# Nanobody swaps against a transcobalamin-like domain

The target is a transcobalamin-like C-terminal domain-containing protein from Leptonema illini, and the sequence shown may be just one domain of it.

Target sequence: MQPIRIILTGLIALTLLQCGKEPSAPQTSGEVTVEITGKTLTGTIVSGATLLETMDKLKAAGQIQFEASGTGEMTMVDSLNGQKNEGAGDTKRNWLYAHNGKLSPLGIGQLKLNPGDRITWCFVLWQDRESCK

Starting nanobody: QVQLQESGGGLVQAGGSLRLSCAASGYIFSITSMGWYRQAPGKEREFVAAIDVLGDTYYADSVKGRFTISRDNAKNTVYLQMNSLKPEDTAVYYCAAADFIRNRRPYWGQGTQVTVSS

This is the structural model for those sequences.
Amino acid sequence: MQPIRIILTGLIALTLLQCGKEPSAPQTSGEVTVEITGKTLTGTIVSGATLLETMDKLKAAGQIQFEASGTGEMTMVDSLNGQKNEGAGDTKRNWLYAHNGKLSPLGIGQLKLNPGDRITWCFVLWQDRESCK
Amino acid sequence: QVQLQESGGGLVQAGGSLRLSCAASGYIFSITSMGWYRQAPGKEREFVAAIDVLGDTYYADSVKGRFTISRDNAKNTVYLQMNSLKPEDTAVYYCAAADFIRNRRPYWGQGTQVTVSS
């Protein structure tokens, strides 16, 4: 039943098609993956949502626990699923995360996500940080 | 070891301006996010502004359009330009530095007092 409804051609946009549909594909919502020490979770986001917002949703859904200090754009993760950061020093493991395969220099309240993004949380020694992808 | 030293606070009349500076030492400044928080008497410390390692800026709603954060990596310094000051901006202002790669506790400065008189 796919009538070529002229209504859709209300798209008017007929000629606009030839303009390359420069308006981007709709990316107003979608999924991101959040992997924590080998376990993969899926979050639903609106494009541009922060990682903090995503983790808050996962926490509210009972899928993760985490504790943080600071607020908003300066939020720092203190513990994830009951495991606290061990602190400073070469023999201490701490939570780090990678965004699409690269360690992120941004706080979880600063990183904005797009559908299809992948987050990997790792609890590692600093010397092993490059294993967090 | 990171040390943060704020300066530029003081007494100013409402509608006036101040520029706060925070000089950082003992750290690779260009890989840290920098921020400003403030604490008024009897209130919790609240977020004011931040600038991340990519240069993107963030502001609390109460200061948007009046405050501007900037950084000068060559001088290891972050600035907070505060315009159109109101009495409710009166607080101790704290500089903060965060190394989110290492995800450790933030570093805090000692604070500088800003007092806005009616």

The site combines strand residues, including Met76, Val77 and Trp95, with loops bearing Glu73, Met74, Ala88, Pro105, Leu106, Gln110 and Trp126. It offers nonpolar surface alongside polar side chains and accessible backbone.

All structures and binding effects here are computed predictions, not measurements. Numbering runs sequentially along each chain and follows no antibody scheme. Each step modifies the running best, initially the starting nanobody, and is compared with it. Swaps are always in the binder, and the residues they contact are the target's.

## Step 1: F100S and R104K

In the binder's CDR3, Phe100 rests against Met74, Met76, Leu106, Gly107 and Gln110, while Arg104 lies on Ala88. Swapping both is predicted to be severely damaging. No reliable pose emerges, plausibly because serine cannot cover the largely nonpolar patch beneath the ring.

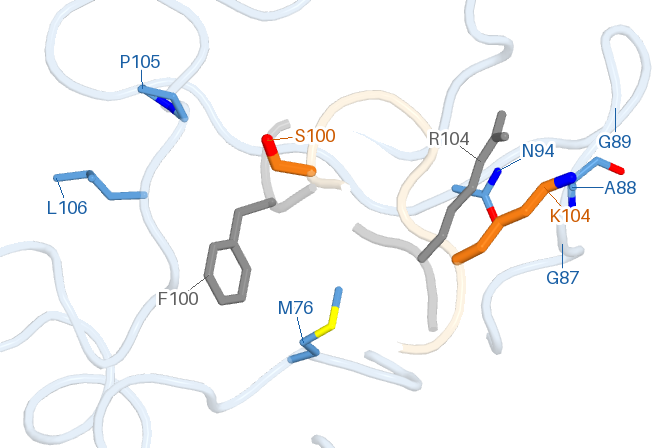
F100S and R104K overlaid on the earlier pose near target Met76, Ala88 and Leu106, with old side chains gray, new ones orange and target residues blue. The close-ups each come from a single predicted structure, whose polar contacts are dashed; some don't hold up in repeat predictions, and the text doesn't count them.

## Step 2: F100Y and N103S

Phe100 covers the methionine patch, and its CDR3 neighbour Asn103 hydrogen-bonds to Asn85 and the backbone of Val77 and Trp95. The modelled interaction gets much weaker. Tyr100 keeps most of the packing and bonds to the Met74 backbone, but Ser103 holds no lasting contact. Serine may be too short to reach the strands.

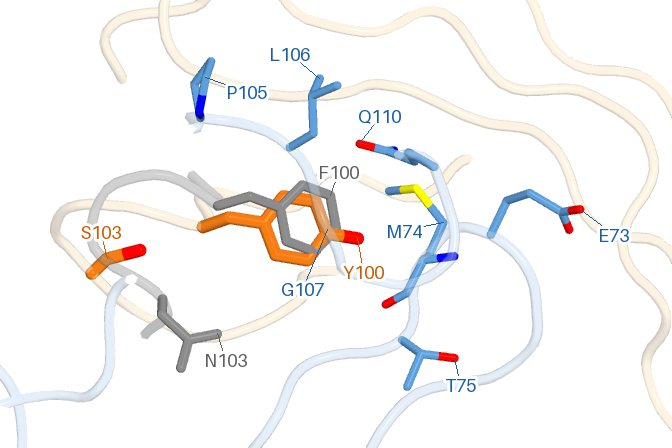
F100Y and N103S, with target Met74, Leu106 and Gln110.

## Step 3: F100L and N103K

These swaps replace the ring over Met74 and Met76 and the amide bonded to Val77 and Trp95. The prediction is heavily damaging, and the binder cannot be placed with confidence. Leucine offers less surface, and lysine lacks an amide's paired donor and acceptor, so either could be responsible.

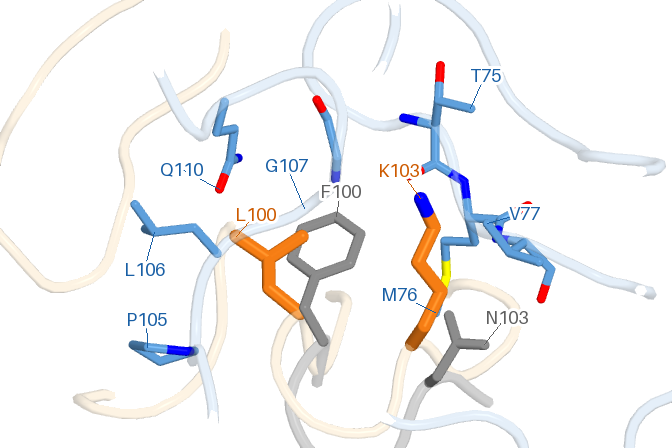
F100L and N103K on the earlier pose, near target Met76, Val77 and Leu106.

## Step 4: D99S and F100Y

Asp99 in CDR3 only grazes Met76, whereas Phe100 packs broadly beside it. With both swapped, the modelled interaction is far weaker and the pose uncertain. Tyrosine could be placed in step 2, which hints that Asp99 helps shape the loop.

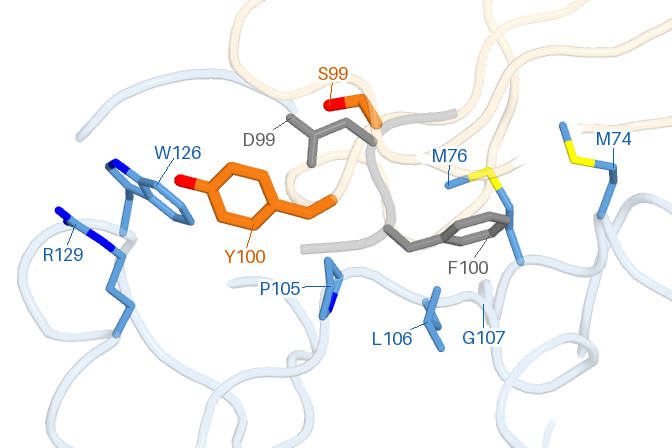
D99S and F100Y on the earlier pose, near target Met74, Met76 and Leu106.

## Step 5: L54Y and R104K

Leu54 in CDR2 touches Leu106, and Arg104 touches Ala88. Together the swaps are predicted to be damaging. Tyr54 extends its packing to Pro105, but Lys104 leaves Ala88 and merely brushes Met76. The lost Ala88 contact may outweigh the added ring.

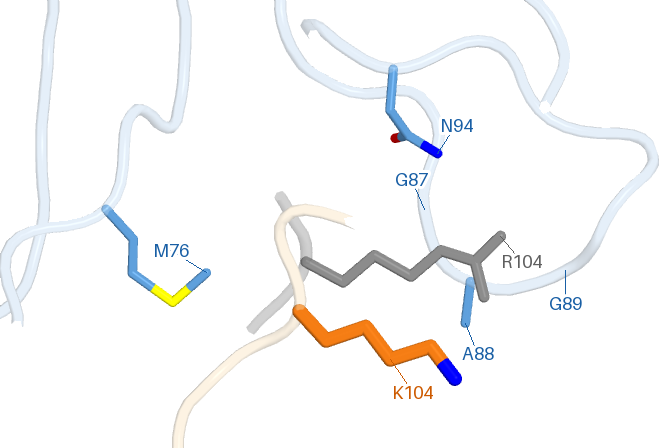
R104K, with target Met76, Ala88 and Asn94.

## Step 6: S33Y and Y58F

Ser33 in CDR1 hydrogen-bonds to Gln110, and Tyr58 in CDR2 leans on Glu73 and Gln110. The modelled interaction weakens sharply, with no dependable pose. A ring at 33 may crowd the interface, while Phe58 lacks a hydroxyl suited to those polar neighbours.

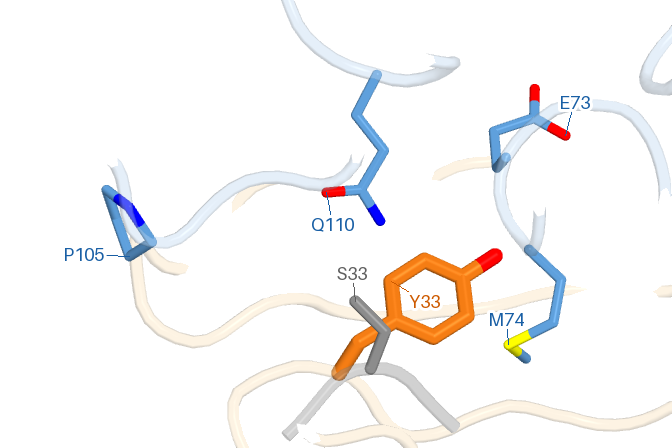
S33Y, with target Glu73, Met74 and Gln110.

## Step 7: D52E and N103M

Asp52 in CDR2 sits against Leu106, and Asn103 bonds to the target's strand backbone. This pair is predicted to be very damaging and leaves the pose unresolved. Methionine cannot reproduce the amide's hydrogen bonds, though the longer acid at 52 may also fit poorly.

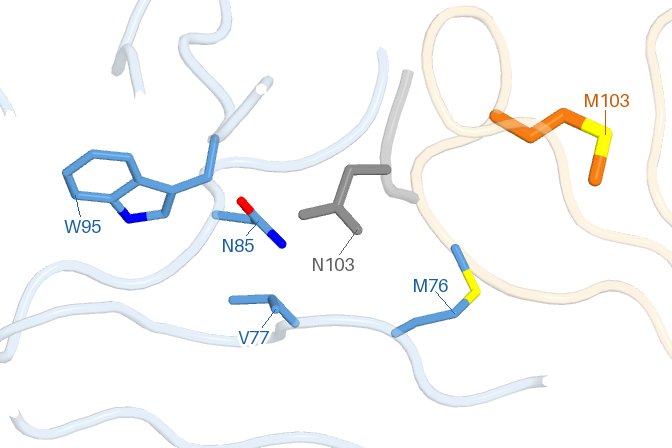
N103M on the earlier pose, near target Val77, Asn85 and Trp95.

## Step 8: Y58R and R104I

Tyr58 contacts Glu73 and Gln110, and Arg104 contacts Ala88. After the swaps the modelled interaction gets weaker. Arg58 forms a salt bridge with Glu73 and Ile104 packs against Gly87 and Ala88, but the binder shifts. Its Ser33, Tyr37 and Phe47 lose contacts, which probably costs more than the charge pair gains.

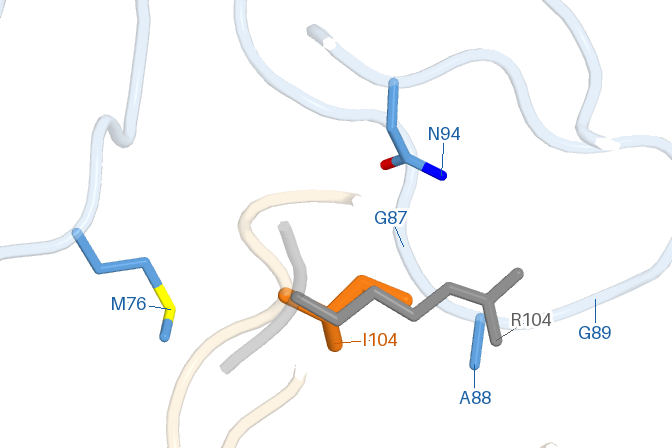
R104I, with target Gly87, Ala88 and Asn94.

## Step 9: S33L and F100L

Ser33 bonds to Gln110, which also borders the patch under Phe100. Placing leucine at both positions is predicted to be highly damaging. The model settles on no pose, perhaps because a hydrogen bond and a broad ring disappear together.

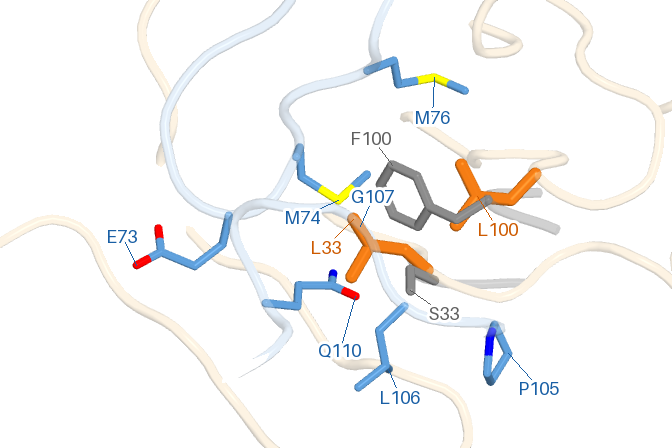
S33L and F100L on the earlier pose, near target Met74, Met76 and Gln110.

## Step 10: L54Y and I101L

Leu54 lies on Leu106, while Ile101 in CDR3 meets Pro105 and Trp126. The modelled interaction gets stronger, and both swaps enter the running best. Tyr54 spans Pro105 and Leu106, and Leu101 keeps isoleucine's partners. A ring on proline is a plausible gain, but Tyr54 also appeared in the weaker design of step 5, so it cannot take the credit alone.

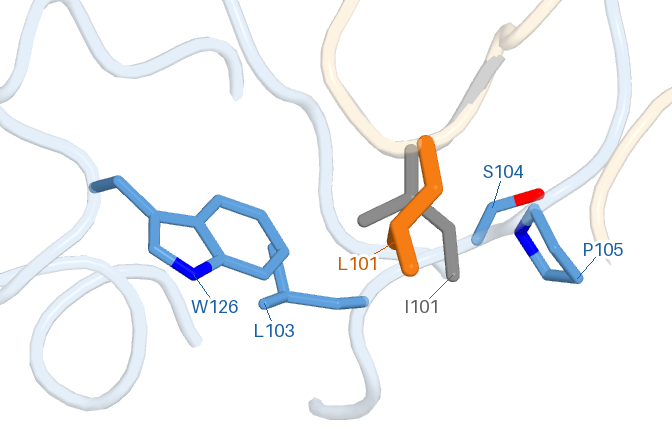
I101L, with target Leu103, Pro105 and Trp126.

## Step 11: F100W and R104W

In the running best, Phe100 covers its earlier patch plus Thr75, and Arg104 still meets Ala88. Tryptophan at both is predicted to be strongly damaging. No credible pose results, and the bulky indoles may not fit.

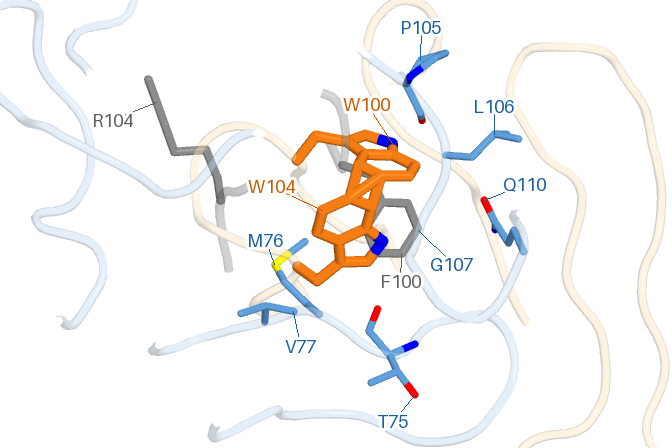
F100W and R104W on the earlier pose, near target Thr75, Met76 and Leu106.

## Step 12: A98S and D99S

In CDR3, Ala98 skims Met74 and Met76, and Asp99 skims Met76. The modelled interaction becomes far weaker, without a trustworthy pose. Such light contacts do not explain the loss; a change in loop shape might.

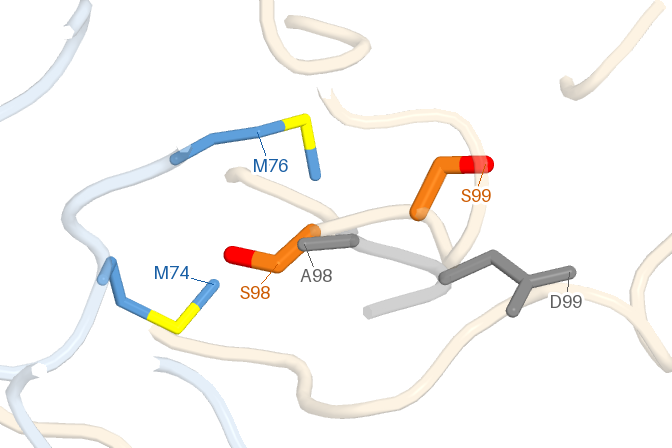
A98S and D99S on the earlier pose, near target Met74 and Met76.

## Step 13: R102I and N103I

Arg102 in CDR3 lies against Trp126, and Asn103 bonds to the Val77 and Trp95 backbone. The predicted effect is badly damaging. The binder moves, putting Ile102 on Pro105 and Leu106, and Ile103 on Asn94, Leu96 and Trp126. Nonpolar packing seems a poor substitute for the lost hydrogen bonds, which include that of binder Ser33 to Gln110.

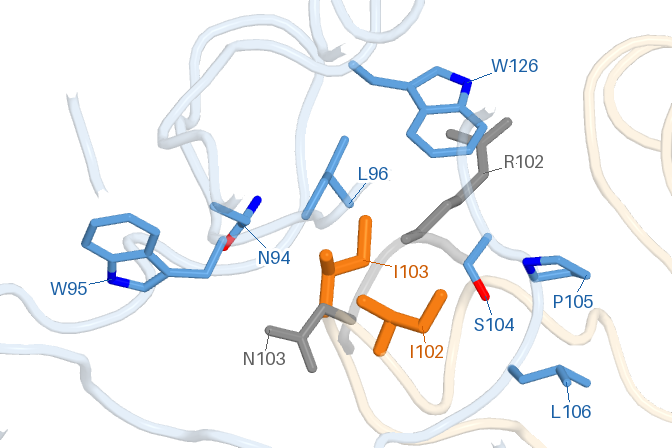
R102I and N103I, with target Asn94, Leu96, Pro105 and Trp126.

## Step 14: S33N and R104L

Ser33 now touches Met74 as well as bonding to Gln110, and Arg104 rests on Ala88. The swaps weaken the modelled interaction. Leu104 keeps the Ala88 contact, while Asn33 bonds to the Pro105 backbone in place of Gln110. That change of partner is a possible cause.

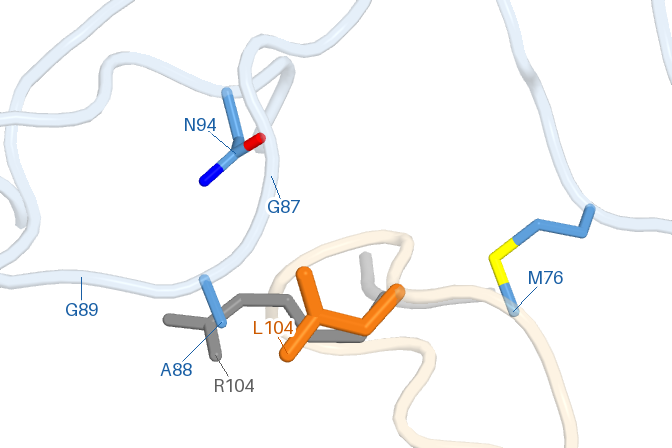
R104L, with target Gly87, Ala88 and Asn94.

## Step 15: Y54I and R104K

Tyr54 covers Pro105 and Leu106, and Arg104 packs against Ala88. This combination is predicted to be damaging. Ile54 reaches only Leu106, while Lys104 turns toward Asn85 and Asn94 and bonds to the Trp95 backbone. Binder Asn103 loses its bond to Val77, suggesting that lysine intrudes on its site here.

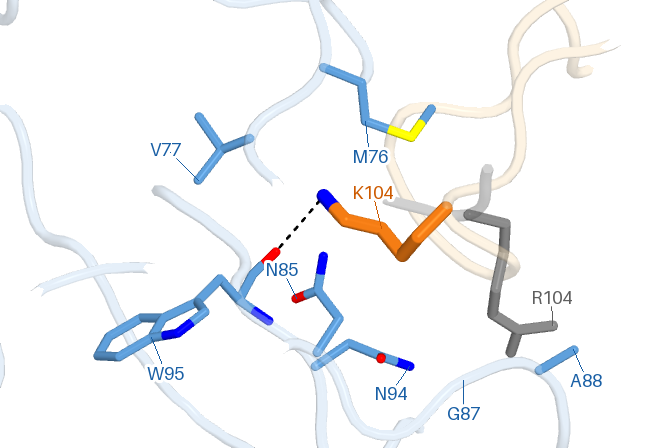
R104K, with target Val77, Asn85, Asn94 and Trp95.

## Step 16: S33H and D99E

Ser33 contacts Met74 and Gln110, and Asp99 only just reaches Met76. With both enlarged, the modelled interaction gets much weaker and no convincing pose remains. Histidine may be too large for position 33, or glutamate may disturb CDR3.

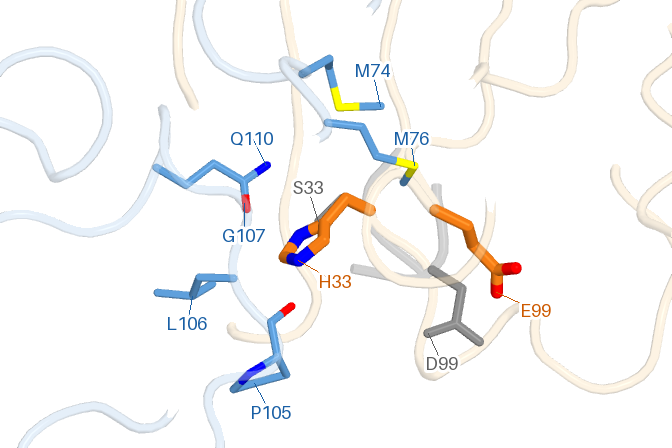
S33H and D99E on the earlier pose, near target Met74, Met76 and Gln110.

## Step 17: G35H and R104Q

Gly35 in CDR1 makes only faint contact with Met74, and Arg104 lies on Ala88. The pair is predicted to be advantageous and joins the running best. His35 packs against Glu73 and Met74, apparently filling empty space, although binder Ser33 and Ala50 lose contact with Met74. Gln104 stays on Ala88 and adds a hydrogen bond to its backbone. Either swap could supply the gain.

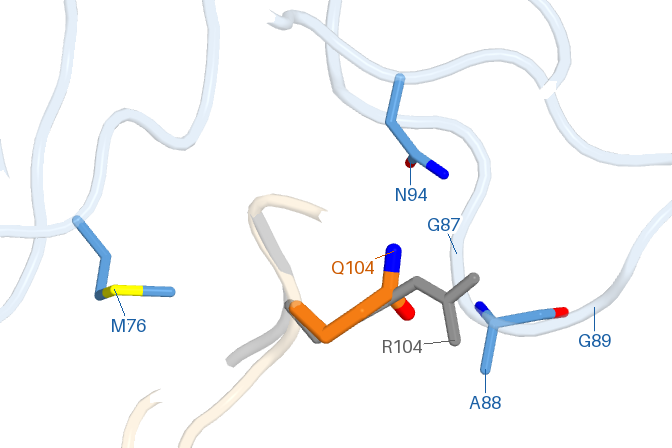
R104Q, with target Gly87, Ala88 and Asn94.

## What this target wants

The best design overall carries G35H, L54Y, I101L and R104Q. It is predicted to bind more strongly than the starting nanobody, with moderate confidence in its interface.

Final nanobody: QVQLQESGGGLVQAGGSLRLSCAASGYIFSITSMHWYRQAPGKEREFVAAIDVYGDTYYADSVKGRFTISRDNAKNTVYLQMNSLKPEDTAVYYCAAADFLRNQRPYWGQGTQVTVSS

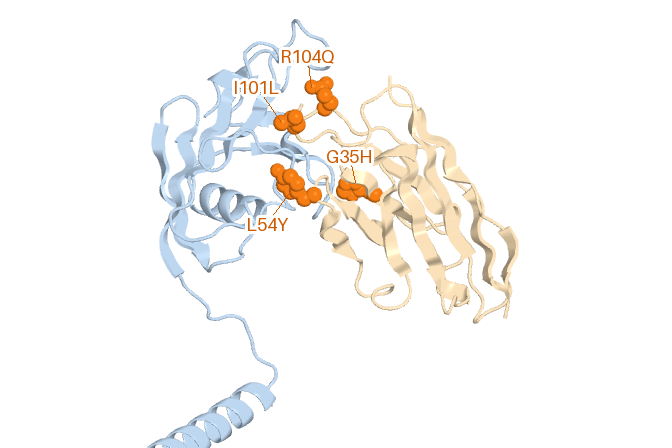
The final complex, with the target pale blue, the binder pale orange and side chains that differ from the start as orange spheres.

The predictions favor a binder with Phe100 over the Met74, Met76 and Leu106 patch, the Asn103 amide against the Val77 and Trp95 backbone, and a small, polar Ser33 facing Gln110. Every design that changed one of these fared worse, although swaps always came in pairs, so individual roles remain inferences.

Around that core, they favor rings at binder positions 35 and 58 near Glu73, tyrosine at 54 over Pro105 and Leu106, leucine at 101 against Pro105 and Trp126, and glutamine at 104 beside the Ala88 backbone. Binder Arg102 stays on Trp126, and framework Tyr37 and Phe47 support the contact with Met74 and Glu73.

The predictions weigh against larger residues at 33, replacing Phe100 or Asn103, lysine or bulky nonpolar residues at 104, and altering Asp99 despite its light contact. New contacts appear most useful when they preserve the existing pose and its hydrogen bonds to Val77, Trp95 and Gln110.